The starting design was a 112-residue nanobody (VHH) set against a TfoX/Sxy family protein from Actinomycetes, possibly a single domain of it. All structures and binding outcomes here are computed predictions, with no experimental measurement behind them.

Target: MELLDRVRTLLPDAEEKRMFGGVSFMVEGAMAVAVGPDGLMVRVDRAERESLLDRPGVAEQRMGERVMGGWVRVDAGALAEDAVLREWVGRVVA

Starting design: EVQLVESGGGLVQAGGSLRLSCVASGIDISEHLMAWYRQPPGNERDWVATIIFDKTAYADSVKGRFTVSRDNAKNTLYLQMNSLEPEDTATYYCWDTDLRIWGQGTLVTVSS

Predicted structure:
């Protein structure tokens, strides 16, 4: 099952909007996660970002040359297990 | 204290233009993913436009008519609205996605 469909299963009530070449899921009316070609873009607290970047398959989310400091990107390979995907998606609904 | 304060709303005839401002205080928004949303009377908030650095994205309903921009020196986000239609009538909200905060909203009424 494609990553997009797996996220749809976890967020069945979220509206989807296309932005920046990917699909953004709106939680409580605002963008919270996005599925792109490289994996999942996840909104995180800026204070947590540095520690989250230490996890395998987690990288800075970039827009062009510049880093989006309130977000991380999680590689699709790191999301192969449903429990891992649920954990990441659960961050934005909590 | 962090705040987003919208202004520039008002009554305008169809076909007209307005420019909305969102002034941020208490935090620097220059590197944040900022957005405009609108809430038509009796409806849910709906996404209008997003800006991060020099990249922008727009809802299909406003493409070609609305332009989001910002002035980092003034810590201010803008929404230029041209060719306004009665369906654009709504309260417009500034949203900081990084901090998860809304502004108070500014009402735009477009009369036919």
């Amino acid at each position: 099952m494609e990553l997009l469909d797996r996220v749809r299963t976890l967020l069945p009530d979220a509206e989807e909007k296309r932005m920046f070449g990917g699909v953004s899921f709106m939680v409580e009316g605002a963008m919270a996660v996005a599925v792109g070609p490289d994996g999942l873009m996840v909104r995180v607290d800026r204070a947590e970002r540095e520690s989250l970047l230490d996890r395998p398959g987690v990288a800075e989310q970039r827009m062009g040359e510049r880093v989006m400091g309130g977000w991380v990107r999680v590689d699709a390979g790191a999301l192969a297990e449903d429990a891992v995907l649920r954990e990441w998606v659960g961050r934005v609904v909590a | 204290e962090v705040q987003l304060v919208e202004s520039g709303g008002g009554l305008v005839q169809a076909g007209g233009s307005l420019r909305l401002s969102c002034v941020a205080s208490g935090i620097d928004i220059s590197e944040h993913l900022m957005a405009w949303y609108r809430q038509p009377p009796g409806n849910e908030r709906d996404w209008v436009a997003t800006i991060i650095f020099d990249k922008t994205a727009y809802a299909d309903s406003v493409k070609g008519r609305f332009t989001v921009s910002r002035d980092n020196a003034k810590n201010t986000l803008y929404l230029q609205m041209n060719s306004l239609e009665p369906e654009d009538t709504a309260t417009y909200y500034c949203w900081d996605t990084d901090l998860r905060i809304w502004g108070q909203g500014t009402l735009v009424t477009v009369s036919s």

Residues are numbered sequentially along each chain, not by an antibody scheme. The binder's framework residues Y37 and W47 lay against the target's M26, while CDR2 covered a nonpolar patch formed by the target's F20, M63 and M68. In CDR1, L33 rested on the target's M31, M68 and W71, and E31 formed a salt bridge with its R66. In CDR3, D98 paired with the target's R46 and R100 lay against its R43. Each round was built on the working design, the best so far, and compared with it. All replacements were in the binder.

## Round 1: L33I+I52K+D98N

L33 had touched the target's M31, M68 and W71, I52 its F20, M63 and M68, and D98 its R46. Together the replacements were computed to be unfavorable, and the variant could not be placed reliably on the target. Putting lysine's charge into a nonpolar patch may have been costly, but the three effects could not be separated.

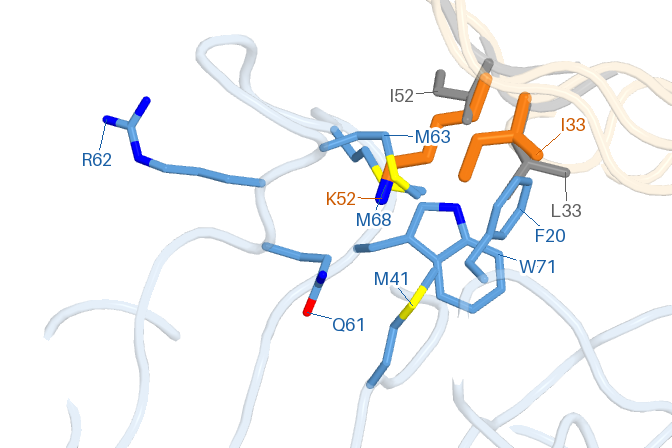
L33I+I52K overlaid on the earlier pose near the target's F20, M63, M68 and W71, with old side chains gray, new ones orange and target residues blue. Dashes in these pictures mark polar contacts in a single prediction; the discussion ignores those that don't recur across predictions.

## Round 2: D98A

This replacement removed the carboxylate that paired with the target's R46. It was computed to be about neutral and was not kept. A98 only grazed the target's V44, G69 and G70. The binder's H32 lost its hydrogen bond to R46, but E31 gained a backbone hydrogen bond with the target's G69, and D54 took over E31's salt bridge to R66. These shifts may have offset the loss.

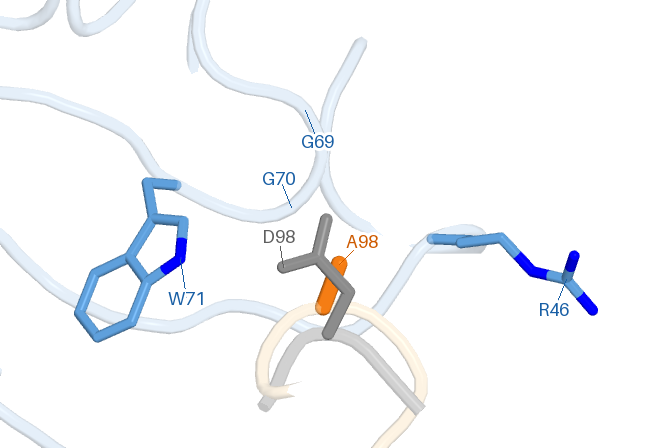
D98A beside the target's R46, G69, G70 and W71.

## Round 3: D98F

Here the same aspartate, partner of the target's R46, gave way to an aromatic ring. The change was computed to be unfavorable, leaving the binding mode uncertain. Since alanine had been tolerated, lost charge alone was an unlikely cause. The ring was probably too bulky beside the target's G69 and G70.

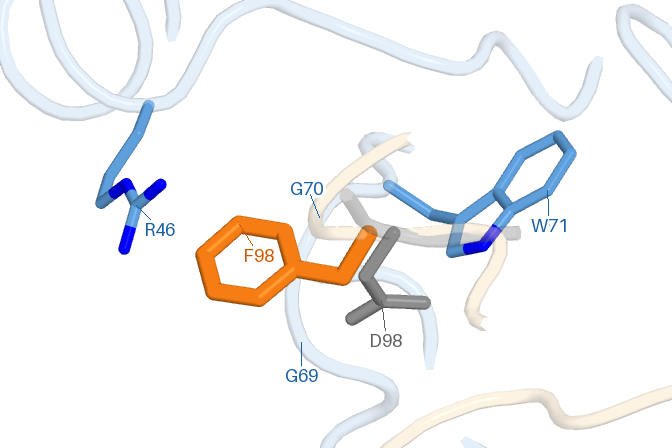
D98F with the target's R46, G69, G70 and W71.

## Round 4: L33E+I52D+K55L

L33 had sat on the target's M31, M68 and W71. I52 and K55 had shared its F20 and M63, with I52 also reaching M68. The set was computed to be unfavorable, and no dependable pose emerged. Carboxylates pay heavily to shed water against nonpolar side chains, which made L33E and I52D plausible causes, though neither was tested alone.

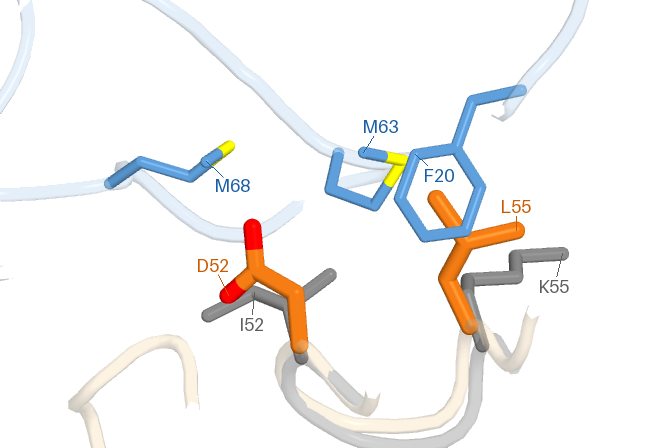
K55L+I52D overlaid on the earlier pose, by the target's F20, M63 and M68.

## Round 5: L33M

Methionine replaced the leucine lying against the target's M31, M68 and W71. The replacement was computed to be favorable and entered the working design. M33 kept M31 and W71 but no longer packed against M68. The gain therefore seemed a matter of fit, with a flexible, unbranched chain perhaps settling more easily into this nonpolar site.

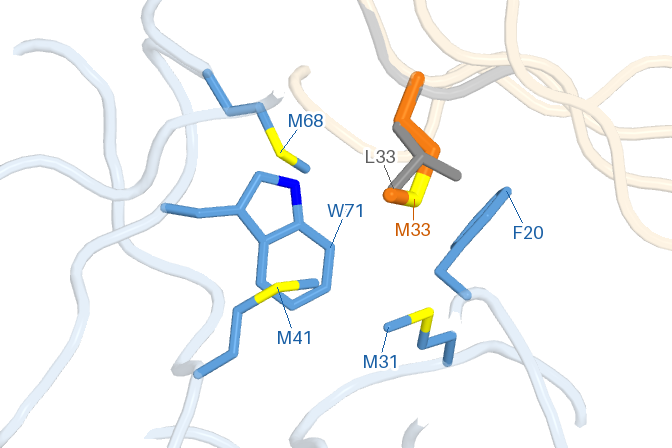
L33M among the target's F20, M31, M41, M68 and W71.

## Round 6: F53R

The ring of F53 had spread across the target's M63, R66, V67 and M68. Arginine there was computed to be strongly unfavorable, with no convincing placement of the binder. It likely gave up nonpolar packing while bringing a positive charge close to the target's R66.

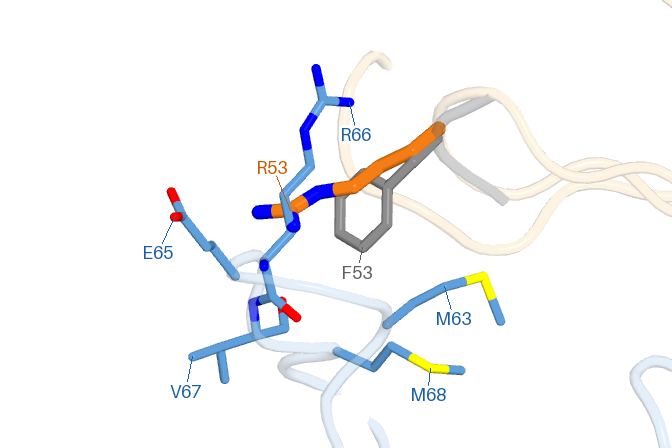
F53R overlaid on the earlier pose, near the target's M63, R66, V67 and M68.

## Round 7: I52M+L99D

I52 had contacted the target's F20, M63 and M68, whereas L99 had no consistent partner. This pair was computed to be favorable, and both were carried forward. M52 held M63 and M68, and D99 made no lasting contact. The binder's H32 now packed against the target's R46 and W102 against its A30, while Y37 let go of G29. Methionine's flexibility or an added negative charge near a basic surface could have helped, but neither was isolated.

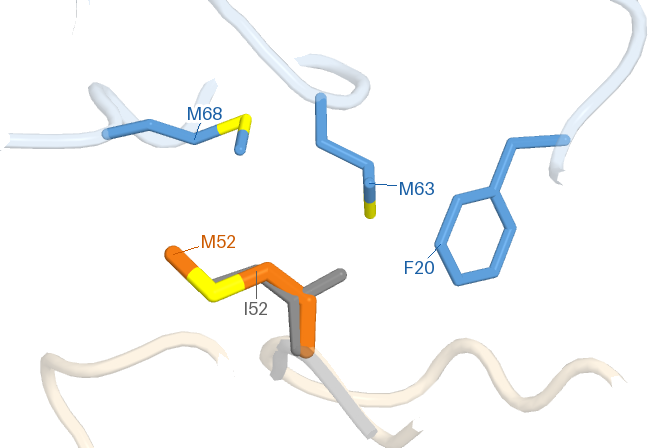
I52M facing the target's F20, M63 and M68.

## Round 8: M52L+T56S

M52 had rested on the target's M63 and M68, and T56 had brushed its F20. These conservative replacements were computed to be strongly unfavorable. L52 and S56 touched the same residues as their predecessors. The binder's W102 left the target's A30, and Y37 returned to its G29. Such small shifts did not explain so large a drop.

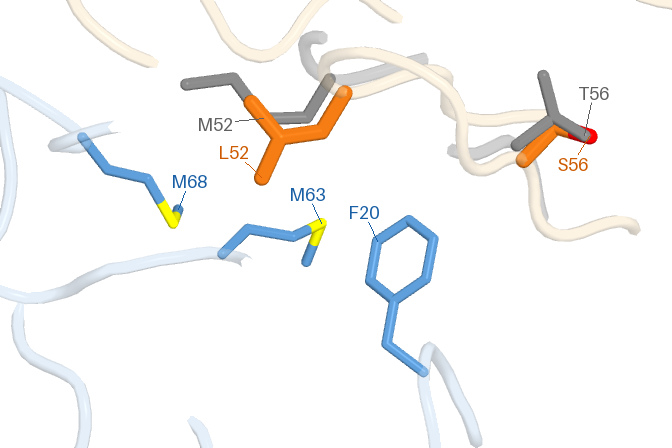
M52L+T56S next to the target's F20, M63 and M68.

## Round 9: F53L+T56I+T97E

F53 had covered the target's M63, R66, V67 and M68, T56 had skimmed its F20, and T97 had met its M31 and W71. The combination was computed to be favorable and became the working design.

L53 kept only M63, and I56 still just reached F20. E97 packed on M31 and made a backbone hydrogen bond with W71. Nearby, the binder's M33 traded the target's W71 for M68, M52 gained F20, and H32 moved from R46 to R66. In this design the binder's D99 also formed a salt bridge with the target's R46, and D60 with its R18. The interface appeared to have resettled as a whole, so no single replacement could take the credit.

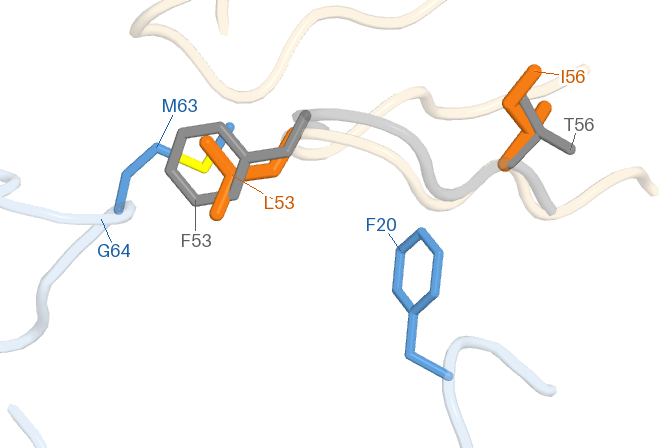
F53L+T56I by the target's F20, M63 and G64, with the old binder overlaid on the new pose.

## Round 10: R100S

R100 had lain against the target's R43, bringing like charges together. Serine in its place was computed to be strongly unfavorable. S100 hardly reached R43, and the binder's D60 lost its salt bridge to the target's R18. Arginines can stack despite their charge, and that packing may have steadied the pose.

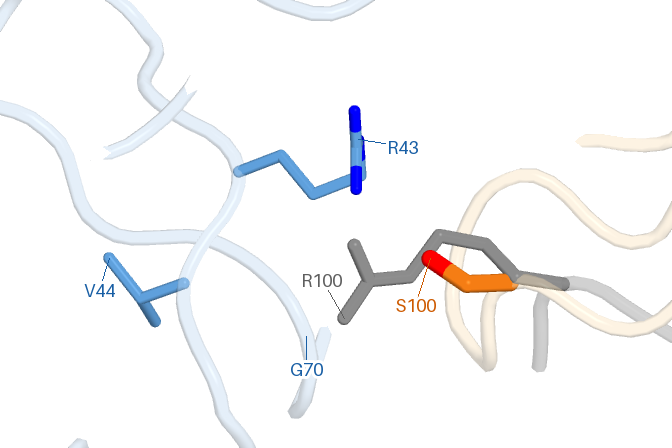
R100S near the target's R43, V44 and G70.

## Round 11: I27L+R100S

I27 had no regular contact with the target, while R100 packed against its R43. The two replacements were computed to be markedly unfavorable. L27 stayed clear of the target, and S100 hydrogen-bonded to R43. The binder's Y37, D60 and D98 lost their respective links to the target's M26, R18 and R46. A hydrogen bond was apparently no substitute for the long arginine side chain.

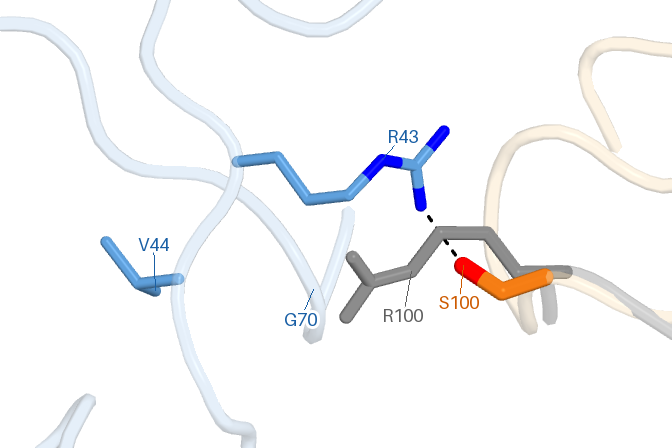
R100S, from I27L+R100S, with the target's R43, V44 and G70.

## Round 12: I27L+M34A+R100S

Of these three residues, only R100 had a steady partner, the target's R43. The variant was computed to be highly unfavorable. L27 and A34 made no stable contacts, and S100 only glanced off R43. The binder's Y37 and D60 again lost the target's M26 and R18, and D98 lost a hydrogen bond to the backbone of its G70. Removing the arginine was the likeliest cause, given round 10.

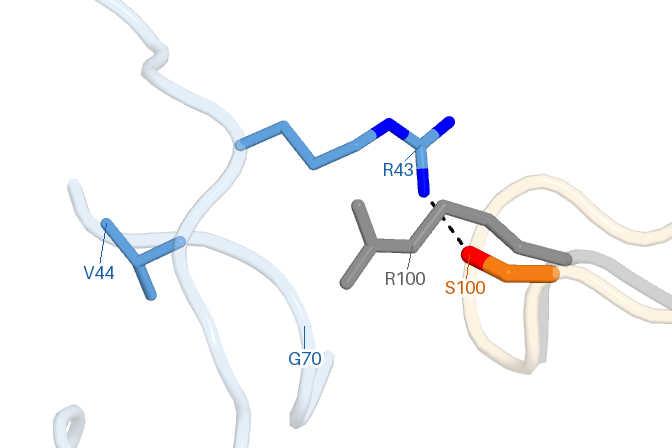
R100S, from I27L+M34A+R100S, beside the target's R43, V44 and G70.

## Round 13: K55I+I56M+D99W

K55 had packed against the target's F20, I56 had lightly touched it, and D99 had paired with the target's R46. This set was computed to be strongly unfavorable, and its position on the target was unresolved. Exchanging a salt bridge for a bulky indole may have hurt, though the CDR2 replacements could also have contributed.

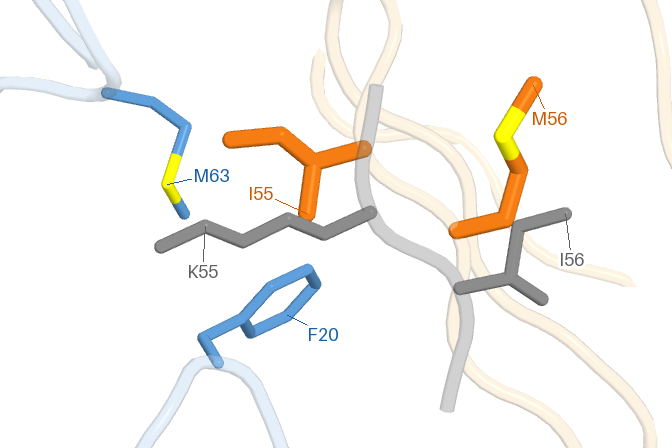
K55I+I56M near the target's F20 and M63.

## Round 14: L53W+A57T+R100Y

L53 had touched the target's M63, A57 its M19 and F20, and R100 its R43. Replacing all three was computed to be very unfavorable and yielded no trustworthy pose. Threonine may have crowded the spot that alanine filled, and the arginine pairing was gone, but the cause could not be pinned to one site.

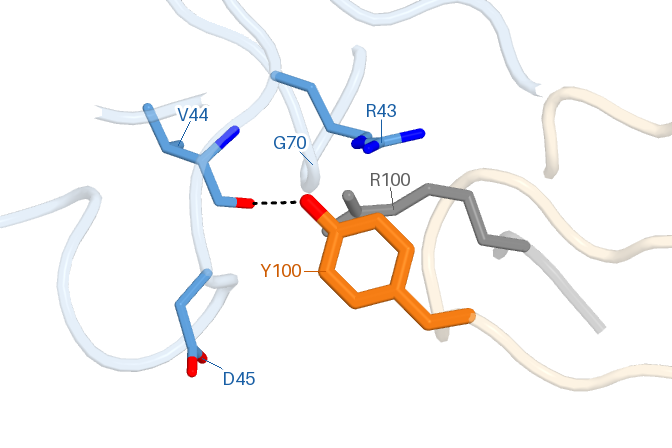
R100Y by the target's R43, V44, D45 and G70.

## Round 15: M34A+R100S

M34 had made no steady target contact, and R100 had leaned on the target's R43. The pair was computed to be unfavorable, though less severely than the other serine variants. Neither new residue held on to the target, and the binder's Y37 lost the target's M26. This time the D60 salt bridge was not lost, which may have limited the damage.

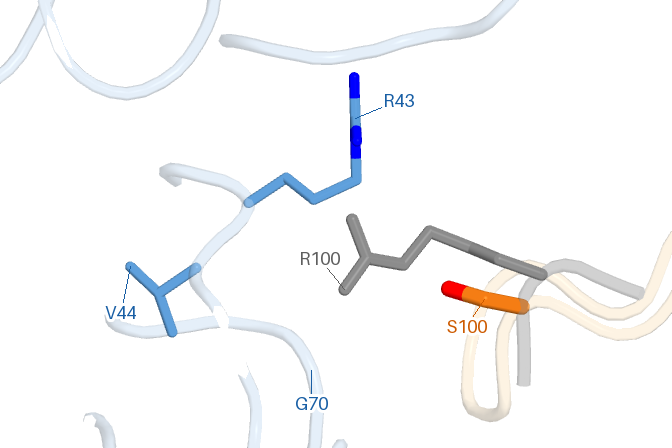
R100S, from M34A+R100S, near the target's R43, V44 and G70.

## Round 16: E31D+L53A+I56W

The binder's E31 had only brushed the target's M63 and R66, L53 had packed on M63, and I56 had grazed F20. Changing them together was computed to be strongly unfavorable. D31 packed against R66, but A53 fell out of contact and W56 gained nothing on F20. The binder's D60 and D98 also lost their bonds to the target's R18 and G70. Uncovering M63 was one possible cause.

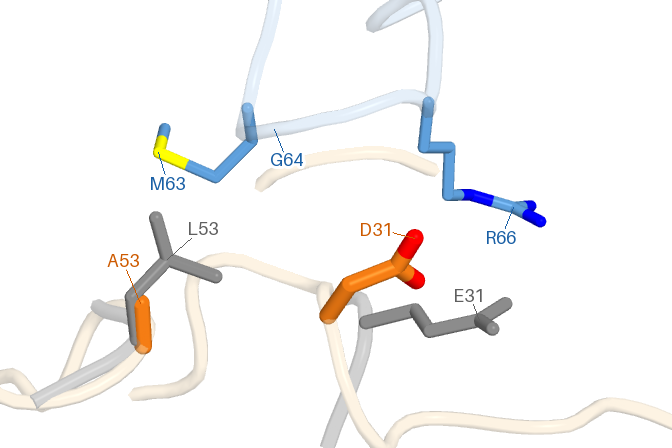
E31D+L53A with the target's M63, G64 and R66.

## Round 17: E97I+D99E

E97 had packed on the target's M31 and made a backbone hydrogen bond with its W71, while D99 paired with its R46. The replacements were computed to be highly unfavorable, and no reliable complex was predicted. Isoleucine removed a negative charge and glutamate lengthened another acidic side chain. Either might have disturbed the fit of CDR3.

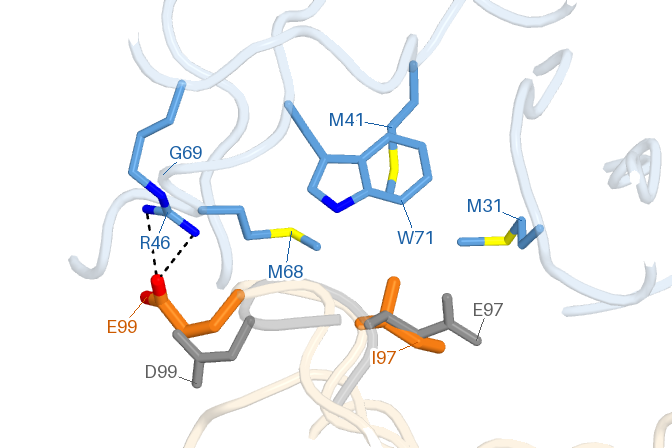
E97I+D99E among the target's M31, R46, M68 and W71.

## The final design

The best design overall came from round 9 and carried L33M+I52M+F53L+T56I+T97E+L99D. Its predicted binding was far more favorable than that of the start, and its interface was modelled with confidence.

Final design: EVQLVESGGGLVQAGGSLRLSCVASGIDISEHMMAWYRQPPGNERDWVATIMLDKIAYADSVKGRFTVSRDNAKNTLYLQMNSLEPEDTATYYCWDEDDRIWGQGTLVTVSS

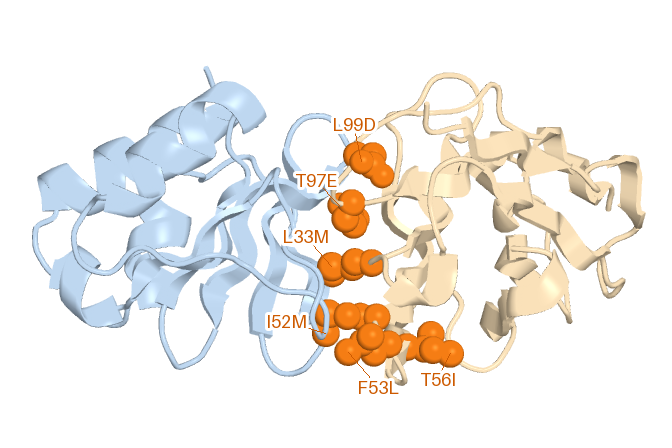
The whole final complex, with the target pale blue, the binder pale orange and side chains that differ from the start as orange spheres.

## What this target wants

The predictions favored flexible nonpolar side chains against the target's F20, M31, M63 and M68: methionine at binder positions 33 and 52, with leucine at 53. Methionine at 33 was the only gain shown by a single replacement. The binder's Y37 and W47 covered the target's M26, T50, K55 and a small A57 met its F20, and D46 and D60 paired with its K17 and R18.

In CDR3, the predictions favored an acidic run of E97, D98 and D99 followed by R100. Both aspartates paired with the target's R46, and D98 also reached its R66 and the backbone of G69 and G70, although alanine had been tolerated at 98 in the starting design. R100 was best left against the target's R43 despite the like charges, as every variant without it fared worse.

The clearest things to avoid were arginine at binder position 53, phenylalanine at 98 and serine at 100. Charges at 33 or 52 and tryptophan at 53, 56 or 99 also appeared only in unfavorable variants, but always alongside other replacements.